# Shaping a minibinder against an IrrE N-terminal-like domain

Our target is an IrrE N-terminal-like domain-containing protein from Candidatus Saccharibacteria. Its site combines helices rich in charged residues with neighbouring strands and loops that carry a tryptophan and a tyrosine.

The target sequence: MTSLIDRLRHDYPQFVFCPGQTAHWAPDGRTIYYDRDDLTTLHELGHALLGHDTYRQDAELLQIERQAWLKAQQIAPHYGLSISDEVIEQALDSYRDWLHARSICPKCGQTGWQSRVDLTYTCPNCGSHWTANSAKRTTLRRYLVNRSKDQ

Our 90-residue starting binder: MDEDIEKLKDVLKRIKEKLEAGDNDFLKDFSELEDTAEKIAKEHGYPEFVENLVFQVARMRYHLRKEGVAEAQVFLQLLKKILYKYDDDE

Here is the predicted structure of the unmutated complex.
Amino acid sequence: MTSLIDRLRHDYPQFVFCPGQTAHWAPDGRTIYYDRDDLTTLHELGHALLGHDTYRQDAELLQIERQAWLKAQQIAPHYGLSISDEVIEQALDSYRDWLHARSICPKCGQTGWQSRVDLTYTCPNCGSHWTANSAKRTTLRRYLVNRSKDQ
Amino acid sequence: MDEDIEKLKDVLKRIKEKLEAGDNDFLKDFSELEDTAEKIAKEHGYPEFVENLVFQVARMRYHLRKEGVAEAQVFLQLLKKILYKYDDDE
């Protein structure tokens, strides 16, 4: 049996497949960076097939990651692989934790929601507004803002 | 968009019934909810109704996985209220 990467290069000649220290999809060069994990490689192919690029709202990142896993799950049997629903749920849990932590009001502790227009969070309980740093892999910081009525 | 809103209502009803019965075979129903909300956002953009819908759907699995059935049911009722407000505003 030929390697997964050799088969993927044959089946998807529209993409460039490069080895990398971490698996990722680089849309500018239509390049899939792969590692030794076949399932992670299929996940990045999922991003490529779905044309993922950027996102605005934090919830969109969770959706983008979910879609890539579902696409990988659909493709995996063709290559003699399988991705269980629990593998997908475990992979998504860190994104869910990240989204939940960002949505907690720093003033009163209730859960808020994020505007797509200005990307600020709003607490429906106390009316506070805040932004959050890009802290998927670092300490979360949230910054209270004074939202103008003109905004 | 009315057809997709009705689909969301049907999926929510099915999820609620399964949660009340202790039936854990609802993962595909949640996925259908997520897929449908995303479809609405792609087709209609992000007016405030859709912003709220998409955000709450994205958070629902956190509550189910971390806090259990009772708290997930509270979030399902929130989603239902969002969908009924859409009907009232049409």
């Amino acid at each position: 049996m030929t390697s997964l990467i050799d088969r993927l290069r044959h089946d998807y000649p529209q993409f460039v497949f490069c080895p990398g220290q971490t698996a990722h999809w680089a849309p500018d060069g239509r390049t899939i960076y792969y590692d030794r994990d076949d399932l992670t490689t299929l996940h990045e192919l999922g991003h490529a097939l779905l044309g993922h690029d950027t996102y605005r709202q934090d919830a969109e990142l969770l959706q983008i990651e979910r879609q890539a896993w579902l696409k990988a799950q659909q493709i995996a049997p063709h290559y003699g692989l399988s991705i269980s629903d629990e593998v997908i749920e475990q992979a998504l849990d860190s994104y869910r934790d990240w989204l939940h932590a960002r949505s907690i009001c720093p003033k009163c502790g209730q859960t808020g929601w994020q505007s797509r227009v200005d990307l600020t969070y709003t607490c429906p309980n106390c009316g506070s507004h805040w932004t959050a740093n890009s802290a998927k892999r670092t300490t979360l910081r949230r910054y209270l803002v004074n939202r103008s009525k003109d905004q | 968009m009315d057809e997709d809103i009705e689909k969301l209502k049907d999926v929510l009803k099915r999820i609620k019934e399964k949660l009340e019965a202790g039936d854990n075979d609802f993962l595909k129903d949640f996925s259908e909810l997520e897929d449908t909300a995303e479809k609405i956002a792609k087709e209609h953009g992000y007016p405030e109704f859709v912003e709220n819908l998409v955000f709450q759907v994205a958070r629902m699995r956190y509550h189910l996985r971390k806090e259990g059935v009772a708290e997930a049911q509270v979030f399902l009722q929130l989603l239902k209220k969002i969908l009924y407000k859409y009907d009232d505003d049409e």

All structures and binding effects here are computed, and experiments might disagree. Each step edits the best design so far, the parent sequence. Edited residues belong to the binder, and the partners they touch belong to the target.

## The strand edge and neighbouring helices

We begin with p.Glu51Gln + p.Asn52Ile, on binder helix 3. Glu51 rests against Ser115 and Arg116, while Asn52 has no steady partner. The pair yields a much tighter predicted binder and becomes the parent sequence. Gln51 hydrogen-bonds to the Arg116 backbone and, through its own backbone, to Gln57, while Ile52 lies against Trp113. Either the bonds or the hydrophobic contact could be responsible.

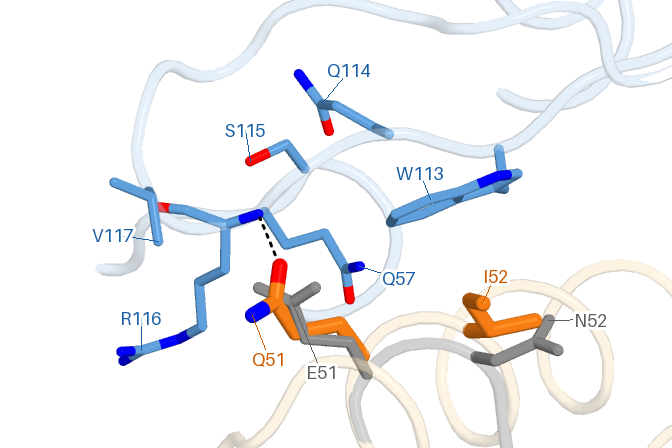
Here is p.Glu51Gln + p.Asn52Ile near Gln57, Trp113 and Arg116, with old side chains gray, new ones orange and target residues blue. Throughout, dashed lines are the polar contacts of just the one model drawn; the description keeps to bonds found in a majority of the models.

Next comes p.Glu38Tyr + p.Val54Asp. Glu38, on helix 2, salt-bridges Arg66 and hydrogen-bonds to Gln67; Val54, on helix 3, grazes Ala59. Predicted binding deteriorates sharply. No reliable pose emerges, so we can only suspect the removed acid or a poorly accommodated aspartate.

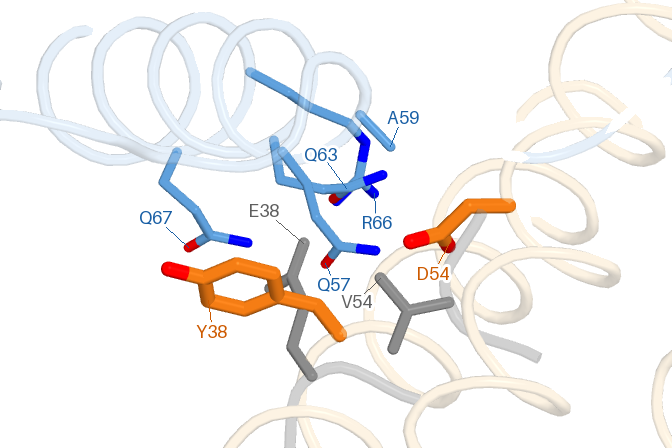
p.Glu38Tyr + p.Val54Asp near target Ala59, Arg66 and Gln67.

Now take p.Glu34Thr + p.Phe55Tyr. Glu34 pairs with Arg66, and Phe55 nestles among Leu99, Trp113 and Tyr121. In this variant, the modelled interaction is greatly weakened. Thr34 loses the salt bridge, Tyr55 hydrogen-bonds to Tyr121, and the binder shifts, breaking its Gln51 bonds. Perhaps this largely hydrophobic pocket accepts a hydroxyl poorly.

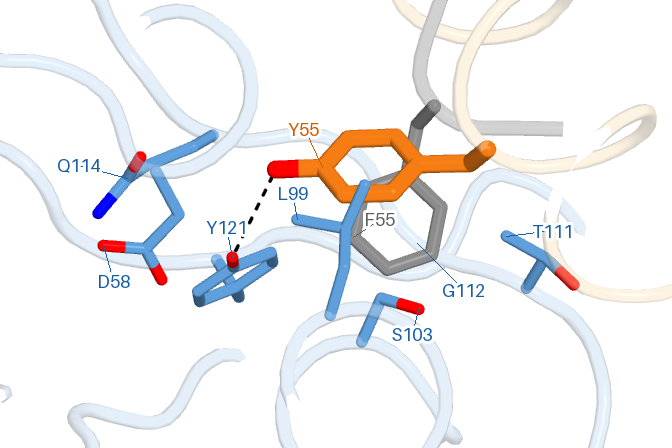
p.Phe55Tyr near target Leu99 and Tyr121, with the old binder overlaid on the new pose.

With p.Tyr46Phe, we edit a loop residue leaning on Arg116. The predicted verdict is destabilizing for binding. The ring moves to Ala59, Glu60 and Gln63 as the pose shifts. The hydroxyl seems useful, though these contacts do not show why.

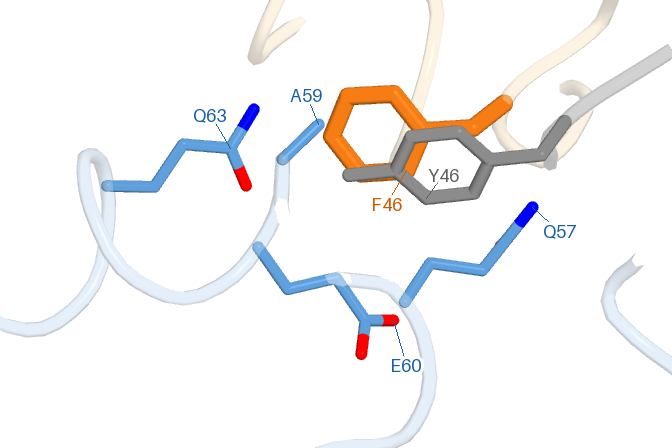
p.Tyr46Phe near target Ala59, Glu60 and Gln63, with the old binder overlaid on the new pose.

## Along binder helix 3

Consider p.Glu34Pro + p.Asp35Glu + p.Gln56Leu + p.Arg59His. Both original acids pair with Arg66, Gln56 brushes Trp113, and Arg59 touches Leu99 and hydrogen-bonds to Thr111. The set yields a looser predicted binder. Glu35 keeps its salt bridge, Pro34 cannot, Leu56 lacks a partner, and His59 bonds to Ser103. Proline may also strain helix 2.

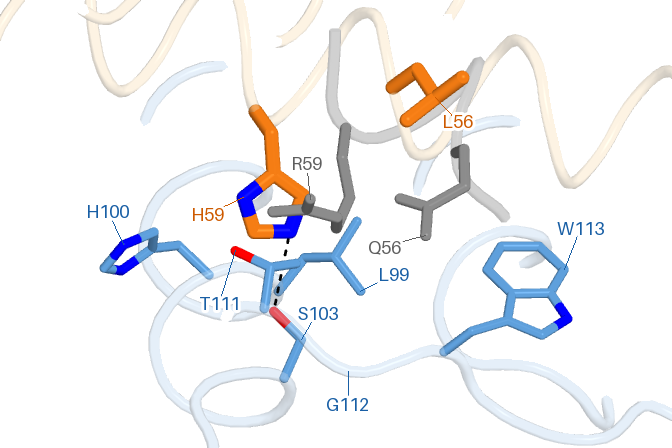
p.Gln56Leu + p.Arg59His near target His100, Ser103 and Thr111.

The next step is p.Tyr46Met + p.Arg59Lys + p.Arg61Gly + p.Tyr62Arg. Tyr46 meets Arg116, Arg59 meets Thr111, Arg61 salt-bridges Glu89, and Tyr62 covers Arg96, Asp97 and His100. Computed binding falls far below the parent sequence's. Met46 moves toward Ala59, Lys59 toward His100, and Arg62 pairs with Asp97. Gly61 gives up Glu89 and may loosen the helix, but no single cause is isolated.

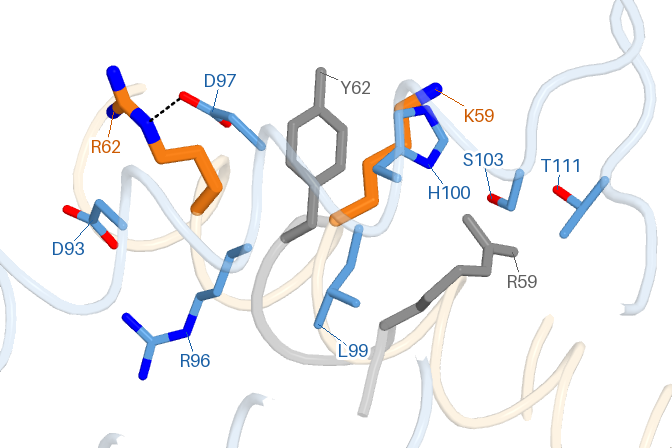
p.Arg59Lys + p.Tyr62Arg near target Asp93, Asp97 and His100.

What about p.Arg61Tyr alone? Arg61 pairs with Glu89 but sits near the like charges of Arg66 and Arg96. Here the predicted interaction is much weaker, with no dependable pose. A rigid, neutral ring may suit this charged patch poorly.

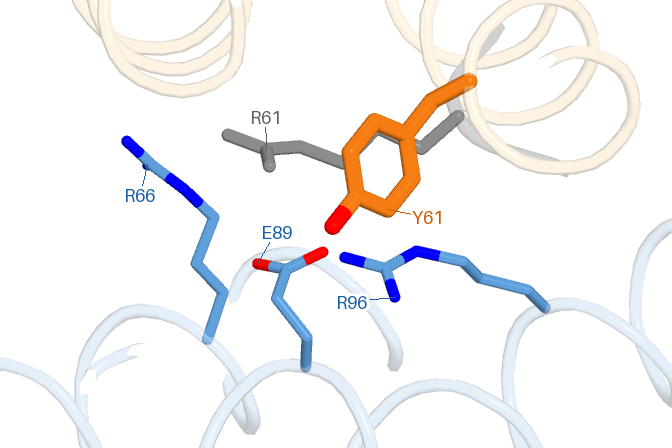
p.Arg61Tyr, overlaid on the earlier pose, near target Arg66, Glu89 and Arg96.

In p.Glu48Ile + p.Ala58Val, the old residues touch Trp113 and Ala59, respectively. The computed verdict is strongly destabilizing for binding. Ile48 stays on Trp113, while Val58 reaches Arg96, Leu99 and His100 in a shifted pose. Both side chains branch close to the backbone, which may disfavor the helix.

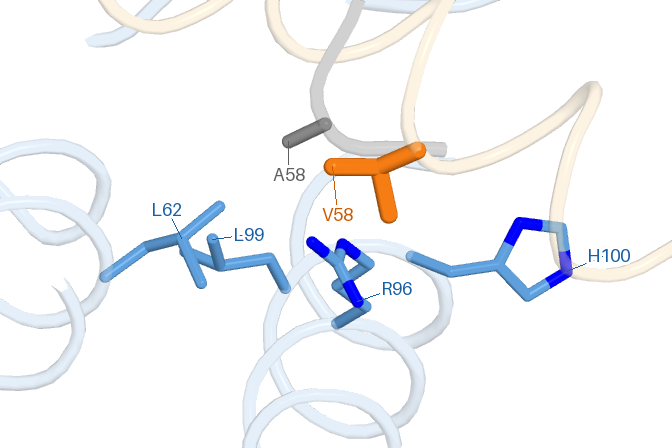
p.Ala58Val near target Arg96 and Leu99, with the old binder overlaid on the new pose.

Then comes p.Ser31Ala + p.Arg61Ala. The Ser31 backbone, on helix 2, hydrogen-bonds to Arg66, and Arg61 pairs with Glu89. These edits yield a looser modelled binder. Ala31 only skims Arg66, and Ala61 retains just Arg96, so the lost polar contacts plausibly contribute.

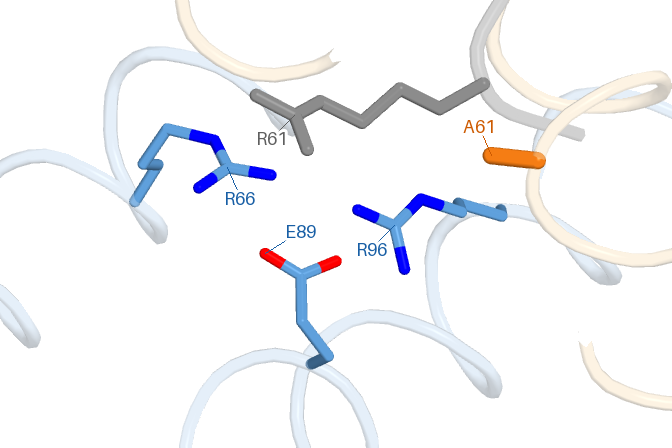
p.Arg61Ala near target Arg66, Glu89 and Arg96.

Now p.Glu48Arg + p.Ile52Arg + p.Phe55Tyr + p.Ala58Val. Glu48, Ile52 and Phe55 all touch Trp113, and Ala58 touches Ala59. Expected binding deteriorates severely. Arg48 keeps Trp113, but Arg52 and Tyr55 leave it, and Val58 moves to Arg96 and His100. Uncovering the tryptophan may be part of the cost.

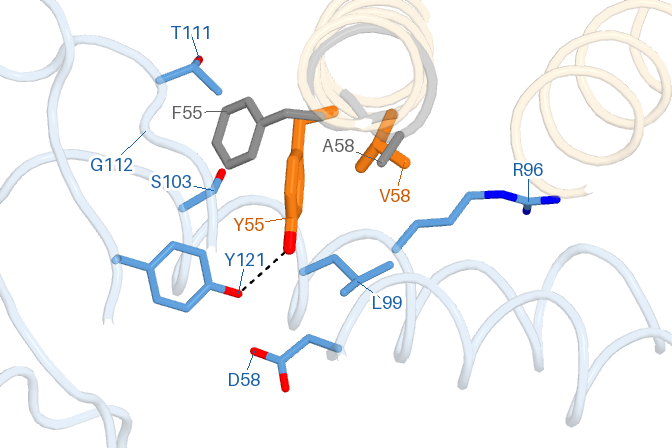
p.Phe55Tyr + p.Ala58Val near target Arg96, Leu99 and Tyr121, with the old binder overlaid on the new pose.

With p.Arg59Thr, we shorten the residue spanning Leu99 and Thr111. In this variant, the predicted interaction is weakened. Thr59 still touches Thr111 but loses the hydrogen bond to it and the Leu99 contact, suggesting that reach contributes.

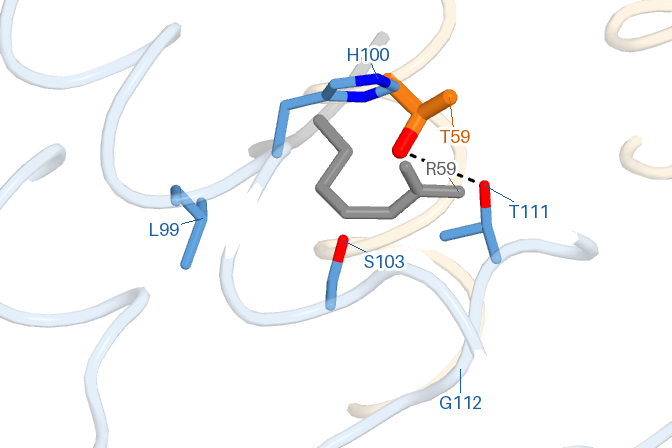
p.Arg59Thr near target Leu99 and Thr111.

## Around target Arg66 and Thr111

On helix 2, p.Asp35Ile replaces an acid salt-bridged to Arg66. The predicted verdict is stabilizing for binding, and this becomes the parent sequence. Ile35 lies against Arg66, and the binder resettles, bringing its Glu34 against target Leu62 and Arg96. With binder Glu34 and Glu38 nearby, another acid may be dispensable.

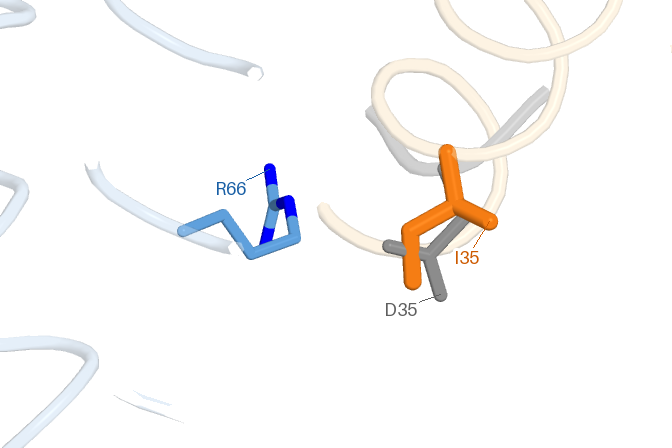
p.Asp35Ile beside target Arg66, with the old binder overlaid on the new pose.

Next is p.Gln51Ser + p.Arg59His. Gln51 now touches Trp113 and bonds to the Gln114 backbone; Arg59 touches His100 and bonds to the Gly109 backbone. The pair yields a far looser predicted binder. Ser51 keeps the Gln114 bond and adds Gln57 but leaves Trp113, while His59 bonds to His100 and Gly112. New hydrogen bonds apparently cannot replace the longer side chains.

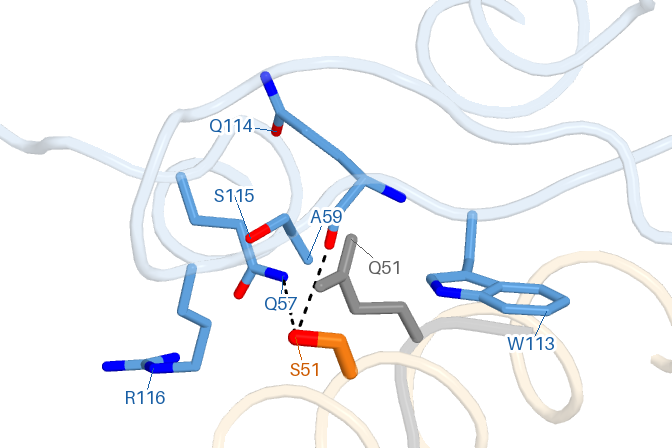
p.Gln51Ser near target Gln57, Trp113 and Gln114.

Take p.Glu38Leu + p.Tyr46Gln + p.Gln56His + p.Arg59Lys. Glu38 pairs with Arg66, while Tyr46, Gln56 and Arg59 hydrogen-bond to Gln63, Thr111 and Gly109, respectively. Modelled binding drops steeply. Leu38 keeps only Gln63, and Gln46 and His56 largely disengage. Those losses probably outweigh Lys59's bonds to His100, Ser103 and Thr111.

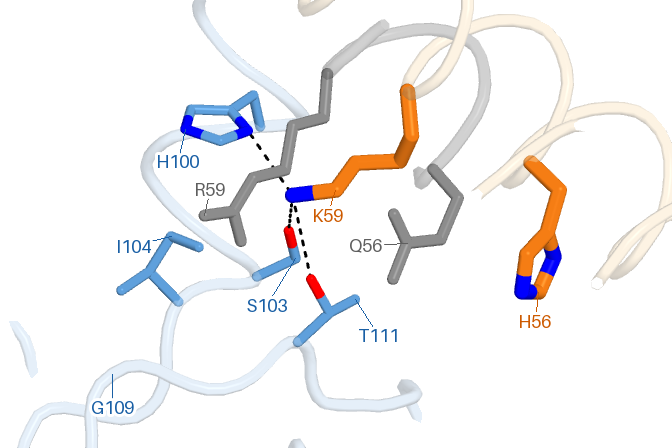
p.Gln56His + p.Arg59Lys near target His100, Ser103 and Thr111.

With p.Arg59Glu, we reverse the charge beside His100 and Gly109. The computed interaction is weakened. Glu59 bonds to His100, but the Gly109 bond disappears and the pose shifts, perhaps because glutamate cannot donate a hydrogen bond as arginine does.

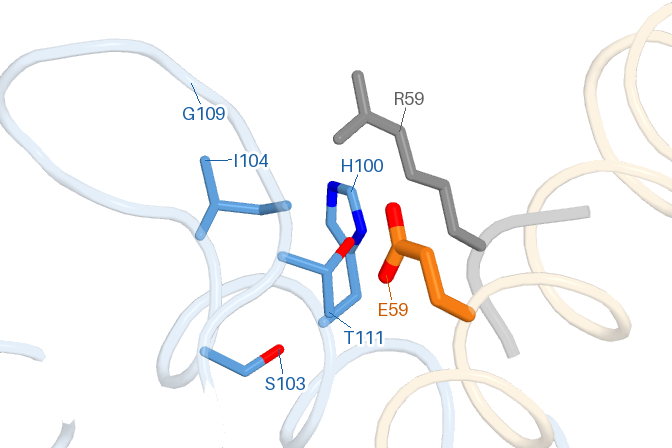
p.Arg59Glu near target His100, Gly109 and Thr111.

## Facing target Leu62 and Leu99

We turn to p.Ile52Glu + p.Val54Leu. Ile52 sits on Trp113, and Val54 grazes Ala59, Leu62 and Leu99. The predicted effect on binding is strongly destabilizing. Glu52 abandons Trp113, and Leu54 merely brushes Ala59. Again, a charge at position 52 seems ill suited to the aromatic surface.

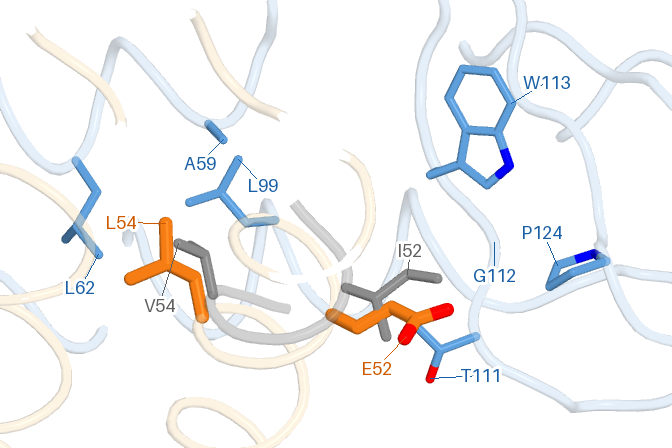
p.Ile52Glu + p.Val54Leu near target Ala59, Thr111 and Trp113.

Then comes p.Glu38Asp + p.Val54Ile. Glu38 engages Gln63 and Arg66, while Val54 lightly meets the target leucines. This yields a looser predicted binder. Asp38 keeps Gln63 but appears too short for the Arg66 salt bridge, and Ile54 adds no packing.

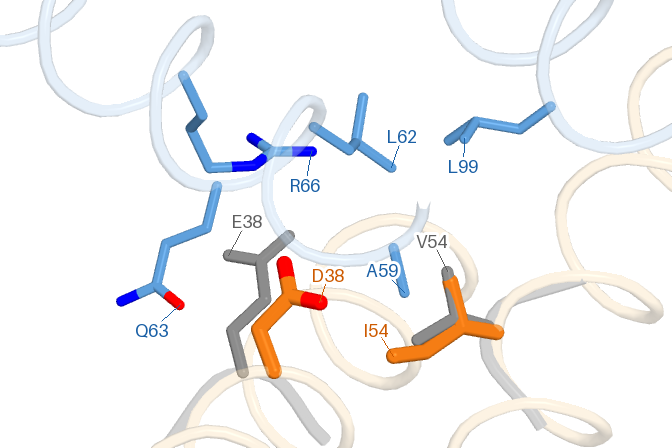
p.Glu38Asp + p.Val54Ile near target Ala59, Gln63 and Arg66.

Now consider p.Ala58Phe + p.Tyr62Lys + p.His63Leu + p.Tyr86Phe. Ala58 touches Arg96, Tyr62 rests on His100, His63 brushes it, and Tyr86, on helix 4, has no steady partner. Predicted binding improves, and the set is kept. Phe58 spreads across Leu62, Arg96 and Leu99, Lys62 meets Asp97, and Leu63 and Phe86 make no lasting contact. Hydrophobic filling and complementary charge are plausible reasons, though neither is isolated.

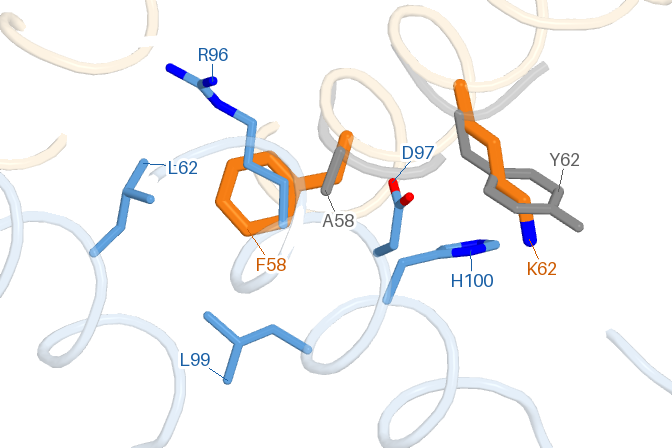
p.Ala58Phe + p.Tyr62Lys near target Leu62, Arg96, Asp97 and Leu99.

## The whole interface

Our best design carries p.Asp35Ile + p.Glu51Gln + p.Asn52Ile + p.Ala58Phe + p.Tyr62Lys + p.His63Leu + p.Tyr86Phe. It is predicted to bind far better than the start, with a confidently modelled interface.

Its sequence: MDEDIEKLKDVLKRIKEKLEAGDNDFLKDFSELEITAEKIAKEHGYPEFVQILVFQVFRMRKLLRKEGVAEAQVFLQLLKKILYKFDDDE

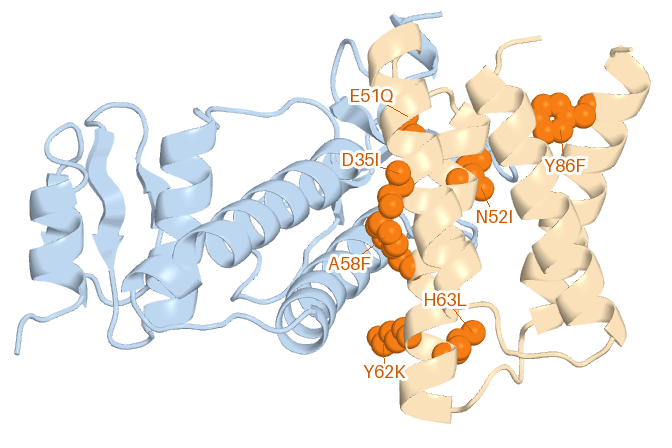
The final complex, with the target pale blue, the binder pale orange and side chains changed from the start as orange spheres.

So what does this target want? The predictions favor a hydrophobic centre on binder helix 3: Ile52 on Trp113, Phe55 against Leu99 and Tyr121, and Phe58 across Leu62 and Leu99. Around it, they favor long polar side chains, with binder Gln51 at the Gln114 backbone, Glu34 and Glu38 reaching Arg66, and Lys62 and Arg65 facing Asp97. Most of that evidence comes from combined edits or contacts alone. Single edits support isoleucine at binder position 35, tyrosine at 46, and arginine at 59 and 61.

The predictions disfavor variants that put a charge at binder position 52, tyrosine at 55 or valine at 58, or that replace Glu34, Glu38 or Val54. They also favor judging the whole pose, since a new hydrogen bond often arrives with losses elsewhere.